Tuning a nanobody against a MarR family protein

The starting design is a nanobody (VHH) of 120 residues, modelled lying against a MarR family protein from Roseobacteraceae. The structures and changes in binding described here are a computer model's predictions, not experimental observations.

Target sequence: MANQTSTGISTTRAQKAVLVQLESQGNRITTLALRLGISKQATSKLVQDLEGKKLVTRVPDPDDSRASLIQFTDAGKAVVETTVLYFEGLELKLGAQIGREDLNLVKAKLKQVANIMDPHGF

Starting nanobody: DVQLVESGGGLVQPGGSLRLSCAASGDISRIEMMGWYRQAPGKQRELVATIQVGGGTYYADSVKGRFTISRDNAKNTVYLQMNSLRPEDTAVYYCNAYYHESPDPIILYWGQGTLVTVSS

Predicted complex (target, then binder):
């Protein structure tokens, strides 16, 4: 008898931000912290949480074996790929309904509003 | 929670066809997209095809033109029609469901997998 139950993997906004910044070759925590504009300590906590969810893993840095790179697992890669496809599909649907030019204007205005609310810019 | 049950795998000759099914149950009202991944022995899990609630589809280049994803909303079931099968399509095929919980969590559910073997 086979187990038919599935297990969901959830991520917070902060955890998703780490996954979005992560490159295919992997990145050091210091690089991720710089890109995110938060402390190394805060970044390390997010990475630890993502490791606990089996979305990322640590490997030795091939350029310096004393350092570690944070890389996607297969599950983490799937989360990012699926998320990108979802938002690409949503954007096509919106563009078809309101027009691509109007959608681009809305995106530009939302970016302006976001910069005003958080001038450090993410 | 969401449960995903795959079926339809089996042994088939090169050039043959199979139809995989993935039935979704549980808290399914917030599923935004479903799809298929596959994993051959010793290889990474790779994306095969997706279908969004609104009908938008995506196919990996390796299967485009041979595989078709479709959805039966009444049965909450997604199908993968696999035609012109090749030995390199041999893999465990996993259904997944993308669940978007605004404003924060994105949840990705996985099925248990169904084995497809293509050999002469």
């Amino acid at each position: 008898m086979a187990n038919q139950t599935s297990t969901g993997i959830s991520t917070t906004r902060a955890q998703k931000a780490v996954l979005v910044q992560l490159e295919s070759q992997g990145n050091r925590i210091t690089t991720l912290a710089l890109r995110l504009g938060i402390s190394k300590q805060a970044t390390s906590k997010l990475v630890q949480d993502l490791e606990g969810k089996k979305l990322v893993t640590r490997v030795p840095d091939p350029d310096d074996s004393r350092a570690s790179l944070i890389q996607f697992t297969d599950a983490g890669k799937a989360v990012v790929e699926t998320t990108v496809l979802y938002f690409e599909g949503l954007e096509l649907k919106l563009g078809a309904q309101i027009g691509r030019e109007d959608l681009n204007l809305v995106k530009a205005k939302l970016k302006q509003v976001a910069n005003i609310m958080d001038p450090h810019g993410f | 929670d969401v449960q995903l049950v795959e079926s339809g795998g089996g042994l088939v000759q090169p050039g043959g066809s199979l139809r995989l099914s993935c039935a979704a149950s549980g808290d399914i009202s917030r599923i935004e997209m479903m799809g298929w991944y596959r994993q051959a022995p010793g290889k990474q899990r790779e994306l095969v095809a997706t279908i969004q609630v609104g009908g938008g589809t995506y196919y990996a280049d390796s299967v485009k033109g041979r595989f078709t994803i479709s959805r039966d909303n009444a049965k909450n079931t997604v199908y993968l029609q696999m035609n012109s099968l090749r030995p390199e399509d041999t893999a465990v095929y996993y259904c997944n469901a993308y669940y978007h919980e605004s404003p924060d969590p994105i949840i990705l559910y996985w099925g248990q997998g169904t084995l497809v073997t293509v050999s002469s």

Numbering runs sequentially along each chain, with no antibody scheme. The nanobody's Tyr37, Met33, Tyr58, Tyr98 and Leu108 cover a helical face of the target that includes Ala78, Thr82, Leu85 and Tyr86. Its CDR3 loop also runs beside the target's N-terminal segment, and its Asp104 forms a salt bridge with the target's Arg13. Each mutant carries one replacement in the nanobody and is compared with the template, the best design so far.

1. What happens when Leu108, in CDR3, is changed to Val? Result: The replacement is expected to reduce affinity. Leu108 rests against the target's Ala78, Val79 and Thr82, whereas the mutant cannot be placed reliably on the target. Valine is also hydrophobic, but it is shorter and branches next to the backbone, so it may fail to reach this patch.

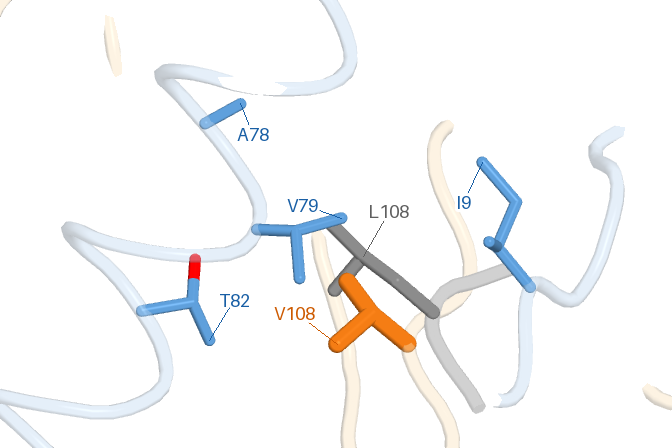
Leu108 to Val near the target's Ile9, Ala78, Val79 and Thr82, with the old side chain gray, the new one orange and target residues blue. Throughout, dashed lines are the polar contacts of just the one model drawn; the text counts only contacts that most of the models share.

2. Can Leu stand in for Met33 in CDR1? Result: Predicted affinity falls. Met33 lies across the target's Thr82, Leu85 and Tyr86, and with leucine the model finds no dependable arrangement of the complex. The two side chains are similar in size, so the unbranched, flexible shape of methionine may be what suits this surface.

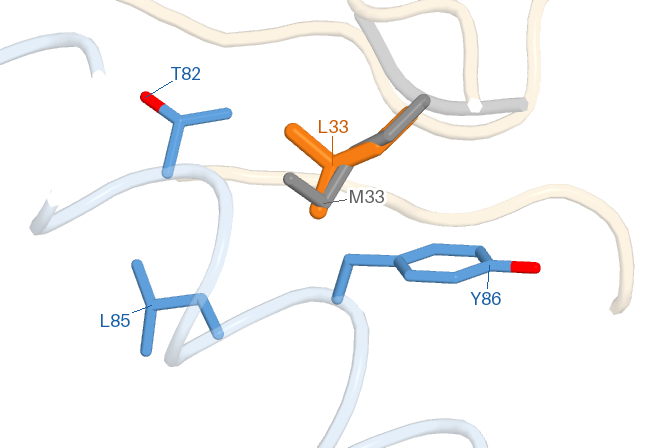
Met33 to Leu, with the target's Thr82, Leu85 and Tyr86.

3. What does changing His100 to Val do in CDR3? Result: This mutant is expected to enhance affinity, and it becomes the template. His100 makes no lasting contact with the target, but Val100 settles against the target's Tyr86. A compact nonpolar group plausibly suits that aromatic ring. Elsewhere, the nanobody's Trp110 gains a backbone hydrogen bond with the target's Thr7, and its Leu4 and Asp104 gain contacts with Ser6 and Arg13, respectively.

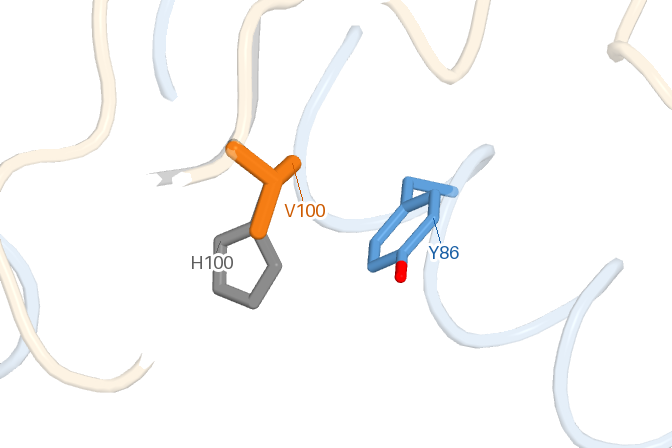
His100 to Val, with the target's Tyr86.

4. How does the design respond to changing Asp104 to Tyr in CDR3? Result: A large reduction in affinity is expected. In the template, Asp104 touches the target's Thr12 and Arg13 and hydrogen-bonds to the backbone of Arg13. The mutant has no trustworthy docked structure to inspect, but a bulky, rigid ring may be hard to accommodate at this point in the loop.

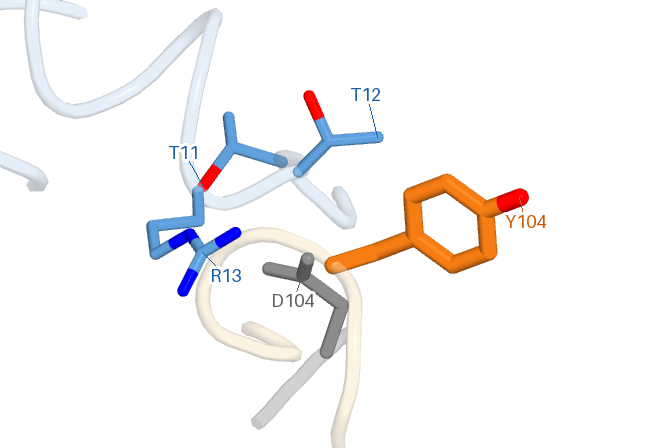
Asp104 to Tyr, with the mutant laid onto the template's pose beside the target's Thr11, Thr12 and Arg13.

5. And if the next residue, Pro105, is changed to Tyr? Result: The model predicts enhanced affinity, so this mutant is the new template. Pro105 only grazes Ser10 and Thr11 on the target's strand, while Tyr105 lies firmly against Ser10. The ring offers more surface, and removing proline may also free the backbone to follow the strand. The predicted gain comes even though the nanobody's Leu4 loses contact with the target's Ser6, and its Gln44 and Arg45 lose interactions with Asp74.

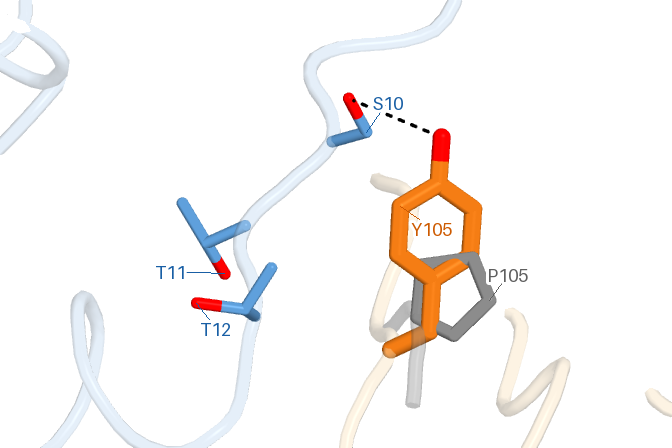
Pro105 to Tyr, with the target's Ser10, Thr11 and Thr12.

6. What follows from changing Tyr98 to Phe, which removes a hydroxyl from CDR3? Result: Affinity is expected to stay about the same, and the template keeps Tyr98. Both rings sit against the target's Thr82, Thr83 and Tyr86, but only tyrosine hydrogen-bonds to Thr83. This suggests that the ring does most of the work.

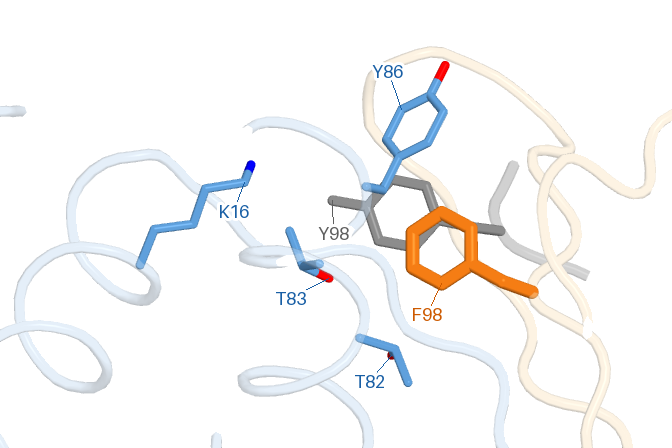
Tyr98 to Phe, with the target's Lys16, Thr82, Thr83 and Tyr86.

7. What about Asp104 to Glu, which keeps the charge and adds length? Result: No real change in affinity is predicted, so Asp104 stays. In the current template it only brushes the target's Thr11, and Glu104 makes similarly faint contact with Thr11, Thr12 and Lys16. The extra reach apparently finds no firm partner.

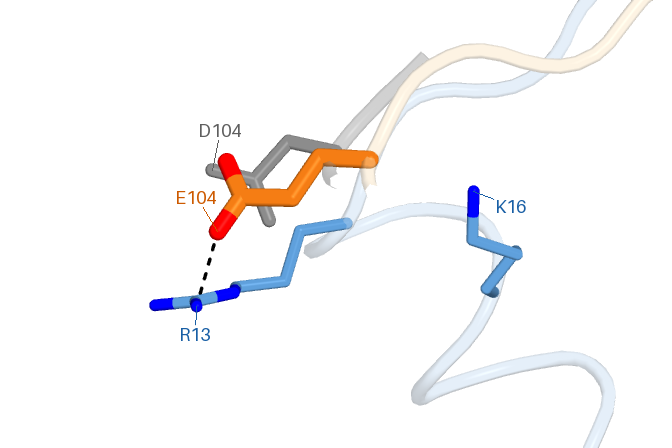
Asp104 to Glu, with the target's Arg13 and Lys16.

8. How does changing Tyr109 to Ile, at the end of CDR3, turn out? Result: The mutant is expected to have reduced affinity and is set aside. Tyr109 has no steady partner in this template, whereas Ile109 touches the target's Ser6. The nanobody's Leu108 also gains contact with Thr82, but its Val100 loses contact with Tyr86. The contacts do not clearly explain the outcome, though isoleucine may alter how the loop sits.

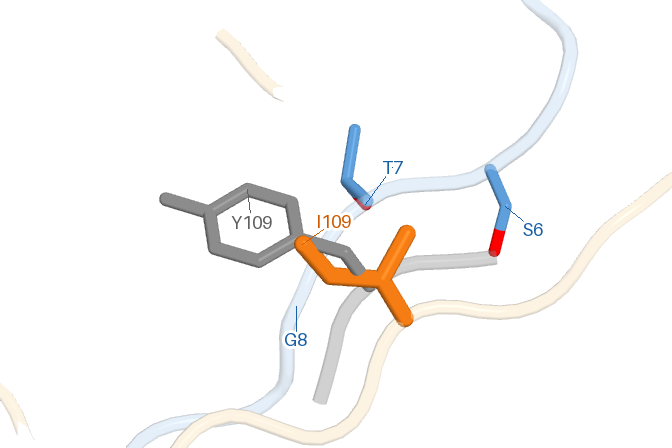
Tyr109 to Ile, with the target's Ser6, Thr7 and Gly8.

9. Does changing Tyr58 to Met, in CDR2, make a difference? Result: Expected affinity is roughly level, and the template is retained. Tyr58 leans on the target's Leu85, while Met58 meets Lys77 and Ala78 as the whole nanobody shifts. In CDR1, Met33 trades the target's Thr82, Leu85 and Tyr86 for Ala78, and Glu32 picks up Thr82 and Leu85. The new contacts seem to offset those lost, so a similar outcome can conceal a different pose.

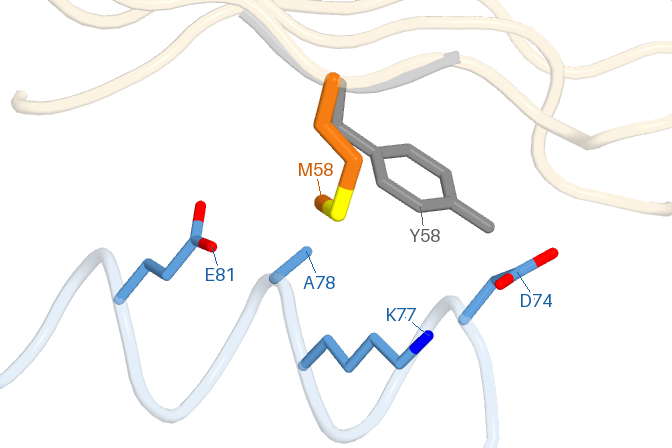
Tyr58 to Met, with the old binder laid onto the new pose near the target's Asp74, Lys77, Ala78 and Glu81.

10. What comes of adding a side chain to CDR2 by changing Gly54 to Leu? Result: The prediction shows essentially unchanged affinity, and Gly54 remains. Glycine hardly reaches the target's Lys93, whereas leucine rests against it. Lysine has a hydrocarbon stem that can meet a nonpolar group, but it is flexible and probably makes a poor anchor.

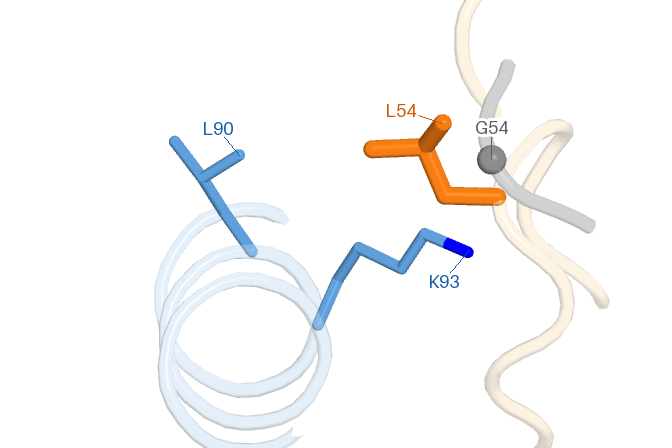
Gly54 to Leu, with the target's Leu90 and Lys93.

11. Returning to CDR2's tyrosine, what does Tyr58 to Val do? Result: This replacement is expected to reduce affinity. Val58 still touches the target's Leu85, the nanobody's Leu47 joins it there, and its Gln44 and Arg45 regain their interactions with Asp74. These contacts do not account for the decline. One possibility is that short valine covers less of the target than either tyrosine or the long methionine.

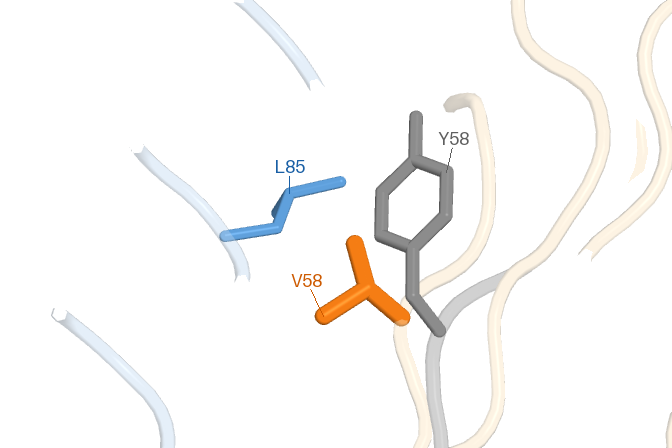
Tyr58 to Val, with the target's Leu85.

12. Can another ring take over in CDR3 when Tyr98 is changed to His? Result: Predicted affinity drops sharply. Tyr98 spans the target's Thr82, Thr83 and Tyr86, but in a shifted pose His98 touches Ala78 and Thr82, hydrogen-bonding to the latter. The nanobody's Met33 loses Thr82 and Tyr86, and its Tyr37 loses contact with Ala78. New contacts from its Gln52 and Pro103 evidently do not compensate. Since phenylalanine is tolerated, histidine is probably too small and polar to hold this part of the interface together.

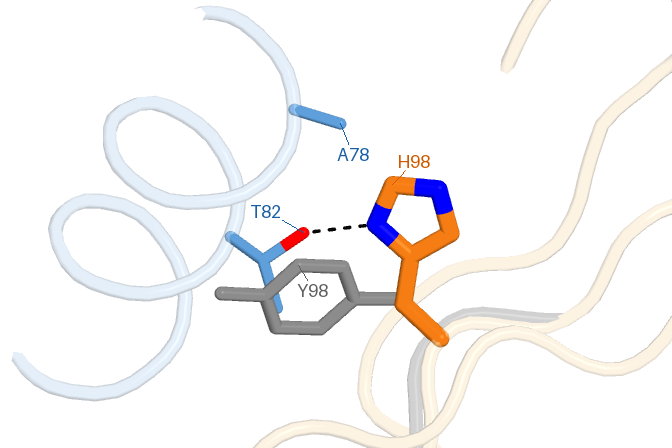
Tyr98 to His, with the old binder laid onto the new pose near the target's Ala78 and Thr82.

13. What if Asp104 is changed to Gln, removing its charge? Result: Affinity is expected to hold about steady, and the template keeps Asp104. Where aspartate skims the target's Thr11, glutamine lightly touches Ile9, Ser10, Thr11 and Lys16. Negative charge therefore seems dispensable in this template. The earlier tyrosine, although tested in a different template, may have been unfavorable more for its bulk than for its lack of charge.

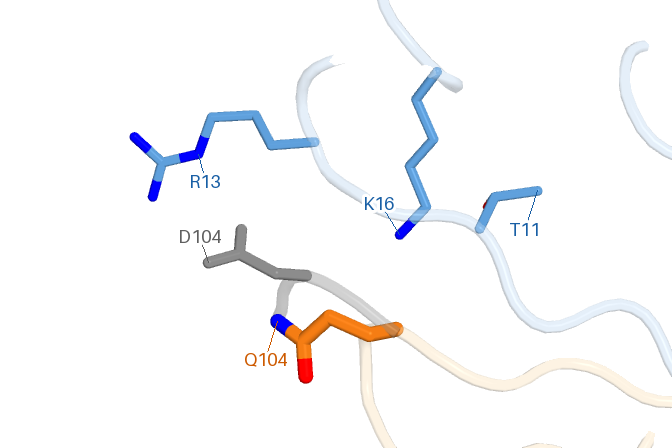
Asp104 to Gln, with the target's Thr11, Arg13 and Lys16.

14. How does the design fare when Ile106, in CDR3, is changed to Ser? Result: Enhanced affinity is expected, and this mutant becomes the template. Ile106 makes only glancing contact with the target's Ile9. Ser106 hydrogen-bonds to the target's Lys16 and pairs backbone to backbone with Thr11. A small polar residue probably lets the loop draw closer to the strand while giving the lysine a partner. The nanobody's Tyr105 also gains contact with Thr12, and its Gln44 and Arg45 re-engage Asp74.

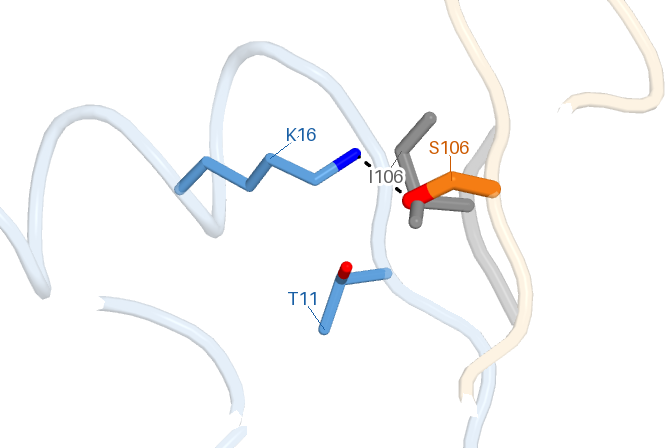
Ile106 to Ser, with the target's Thr11 and Lys16.

15. What is the effect of a larger side chain in CDR3, with Leu108 changed to Tyr? Result: The model points to reduced affinity, so Leu108 stays. Tyr108 keeps the backbone hydrogen bond with the target's Ile9 and the contacts with Val79 and Thr82, but loses Ala78. The nanobody's Tyr37 loses contact with Thr82, and its Tyr98 with Thr83. Tyr37 does gain a hydrogen bond to the backbone of Ala78, and the nanobody's Gln52 reaches Gly89. With both valine and tyrosine disfavored, the site appears to prefer leucine's size and shape.

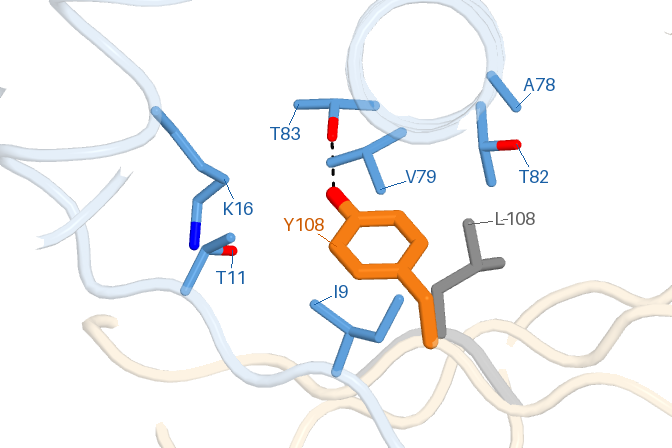
Leu108 to Tyr, with the target's Ile9, Thr11, Lys16, Ala78, Val79, Thr82 and Thr83.

16. What happens when Tyr109, in CDR3, is changed to Phe? Result: Little change in affinity is expected, and the template keeps Tyr109. Tyrosine now lies against the target's Thr7 and Gly8, while phenylalanine retains only Gly8. Together with the isoleucine mutant, this suggests that a flat ring matters more here than its hydroxyl.

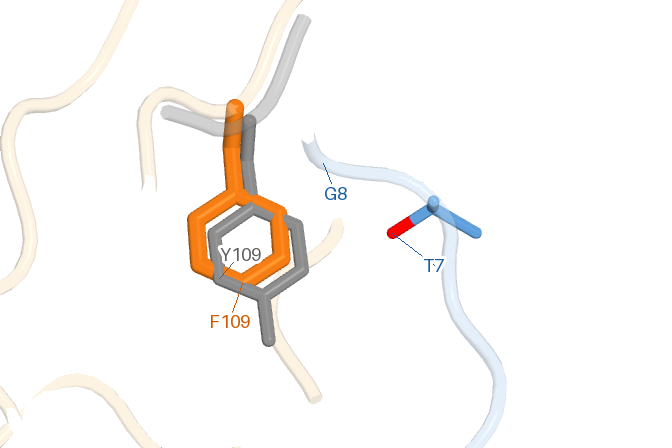
Tyr109 to Phe, with the target's Thr7 and Gly8.

The best design is mutant 14, which combines His100 to Val, Pro105 to Tyr and Ile106 to Ser. It is expected to have much higher affinity than the starting nanobody, and its interface is predicted with confidence.

Final nanobody: DVQLVESGGGLVQPGGSLRLSCAASGDISRIEMMGWYRQAPGKQRELVATIQVGGGTYYADSVKGRFTISRDNAKNTVYLQMNSLRPEDTAVYYCNAYYVESPDYSILYWGQGTLVTVSS

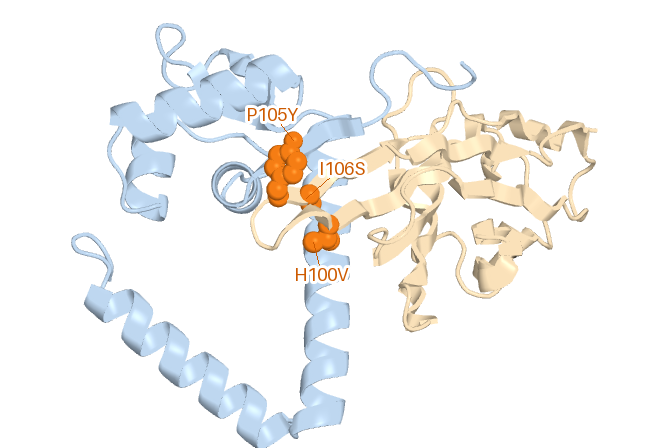
The whole final complex, with the target pale blue, the binder pale orange and the side chains that differ from the start as orange spheres.

The predictions favor a binder that holds two parts of this target at once. On the helical face from the target's Ala78 to Tyr86, they favor well-fitted, largely nonpolar side chains: flexible Met at binder position 33, Tyr or Phe at 98, compact Val at 100 and Leu at 108. Binder position 58 does better with Tyr, or Met in a shifted pose, than with Val.

Along the target's Thr7 to Arg13, the predictions favor a CDR3 that pairs with the backbone, as binder residues 104, 106, 108 and 110 do in the final model. The preferred side chains there are Tyr at 105, small polar Ser at 106 beside the target's Lys16, and an aromatic ring at 109. Position 104 accepts Asp, Glu or Gln, although only Asp is modelled in the final design, where it forms a salt bridge with the target's Arg13.

The predictions argue against Leu at binder position 33, Val at 58, His at 98, Tyr at 104, Val or Tyr at 108, and Ile at 109. An added contact alone, such as Leu54 against the target's Lys93, need not enhance predicted affinity.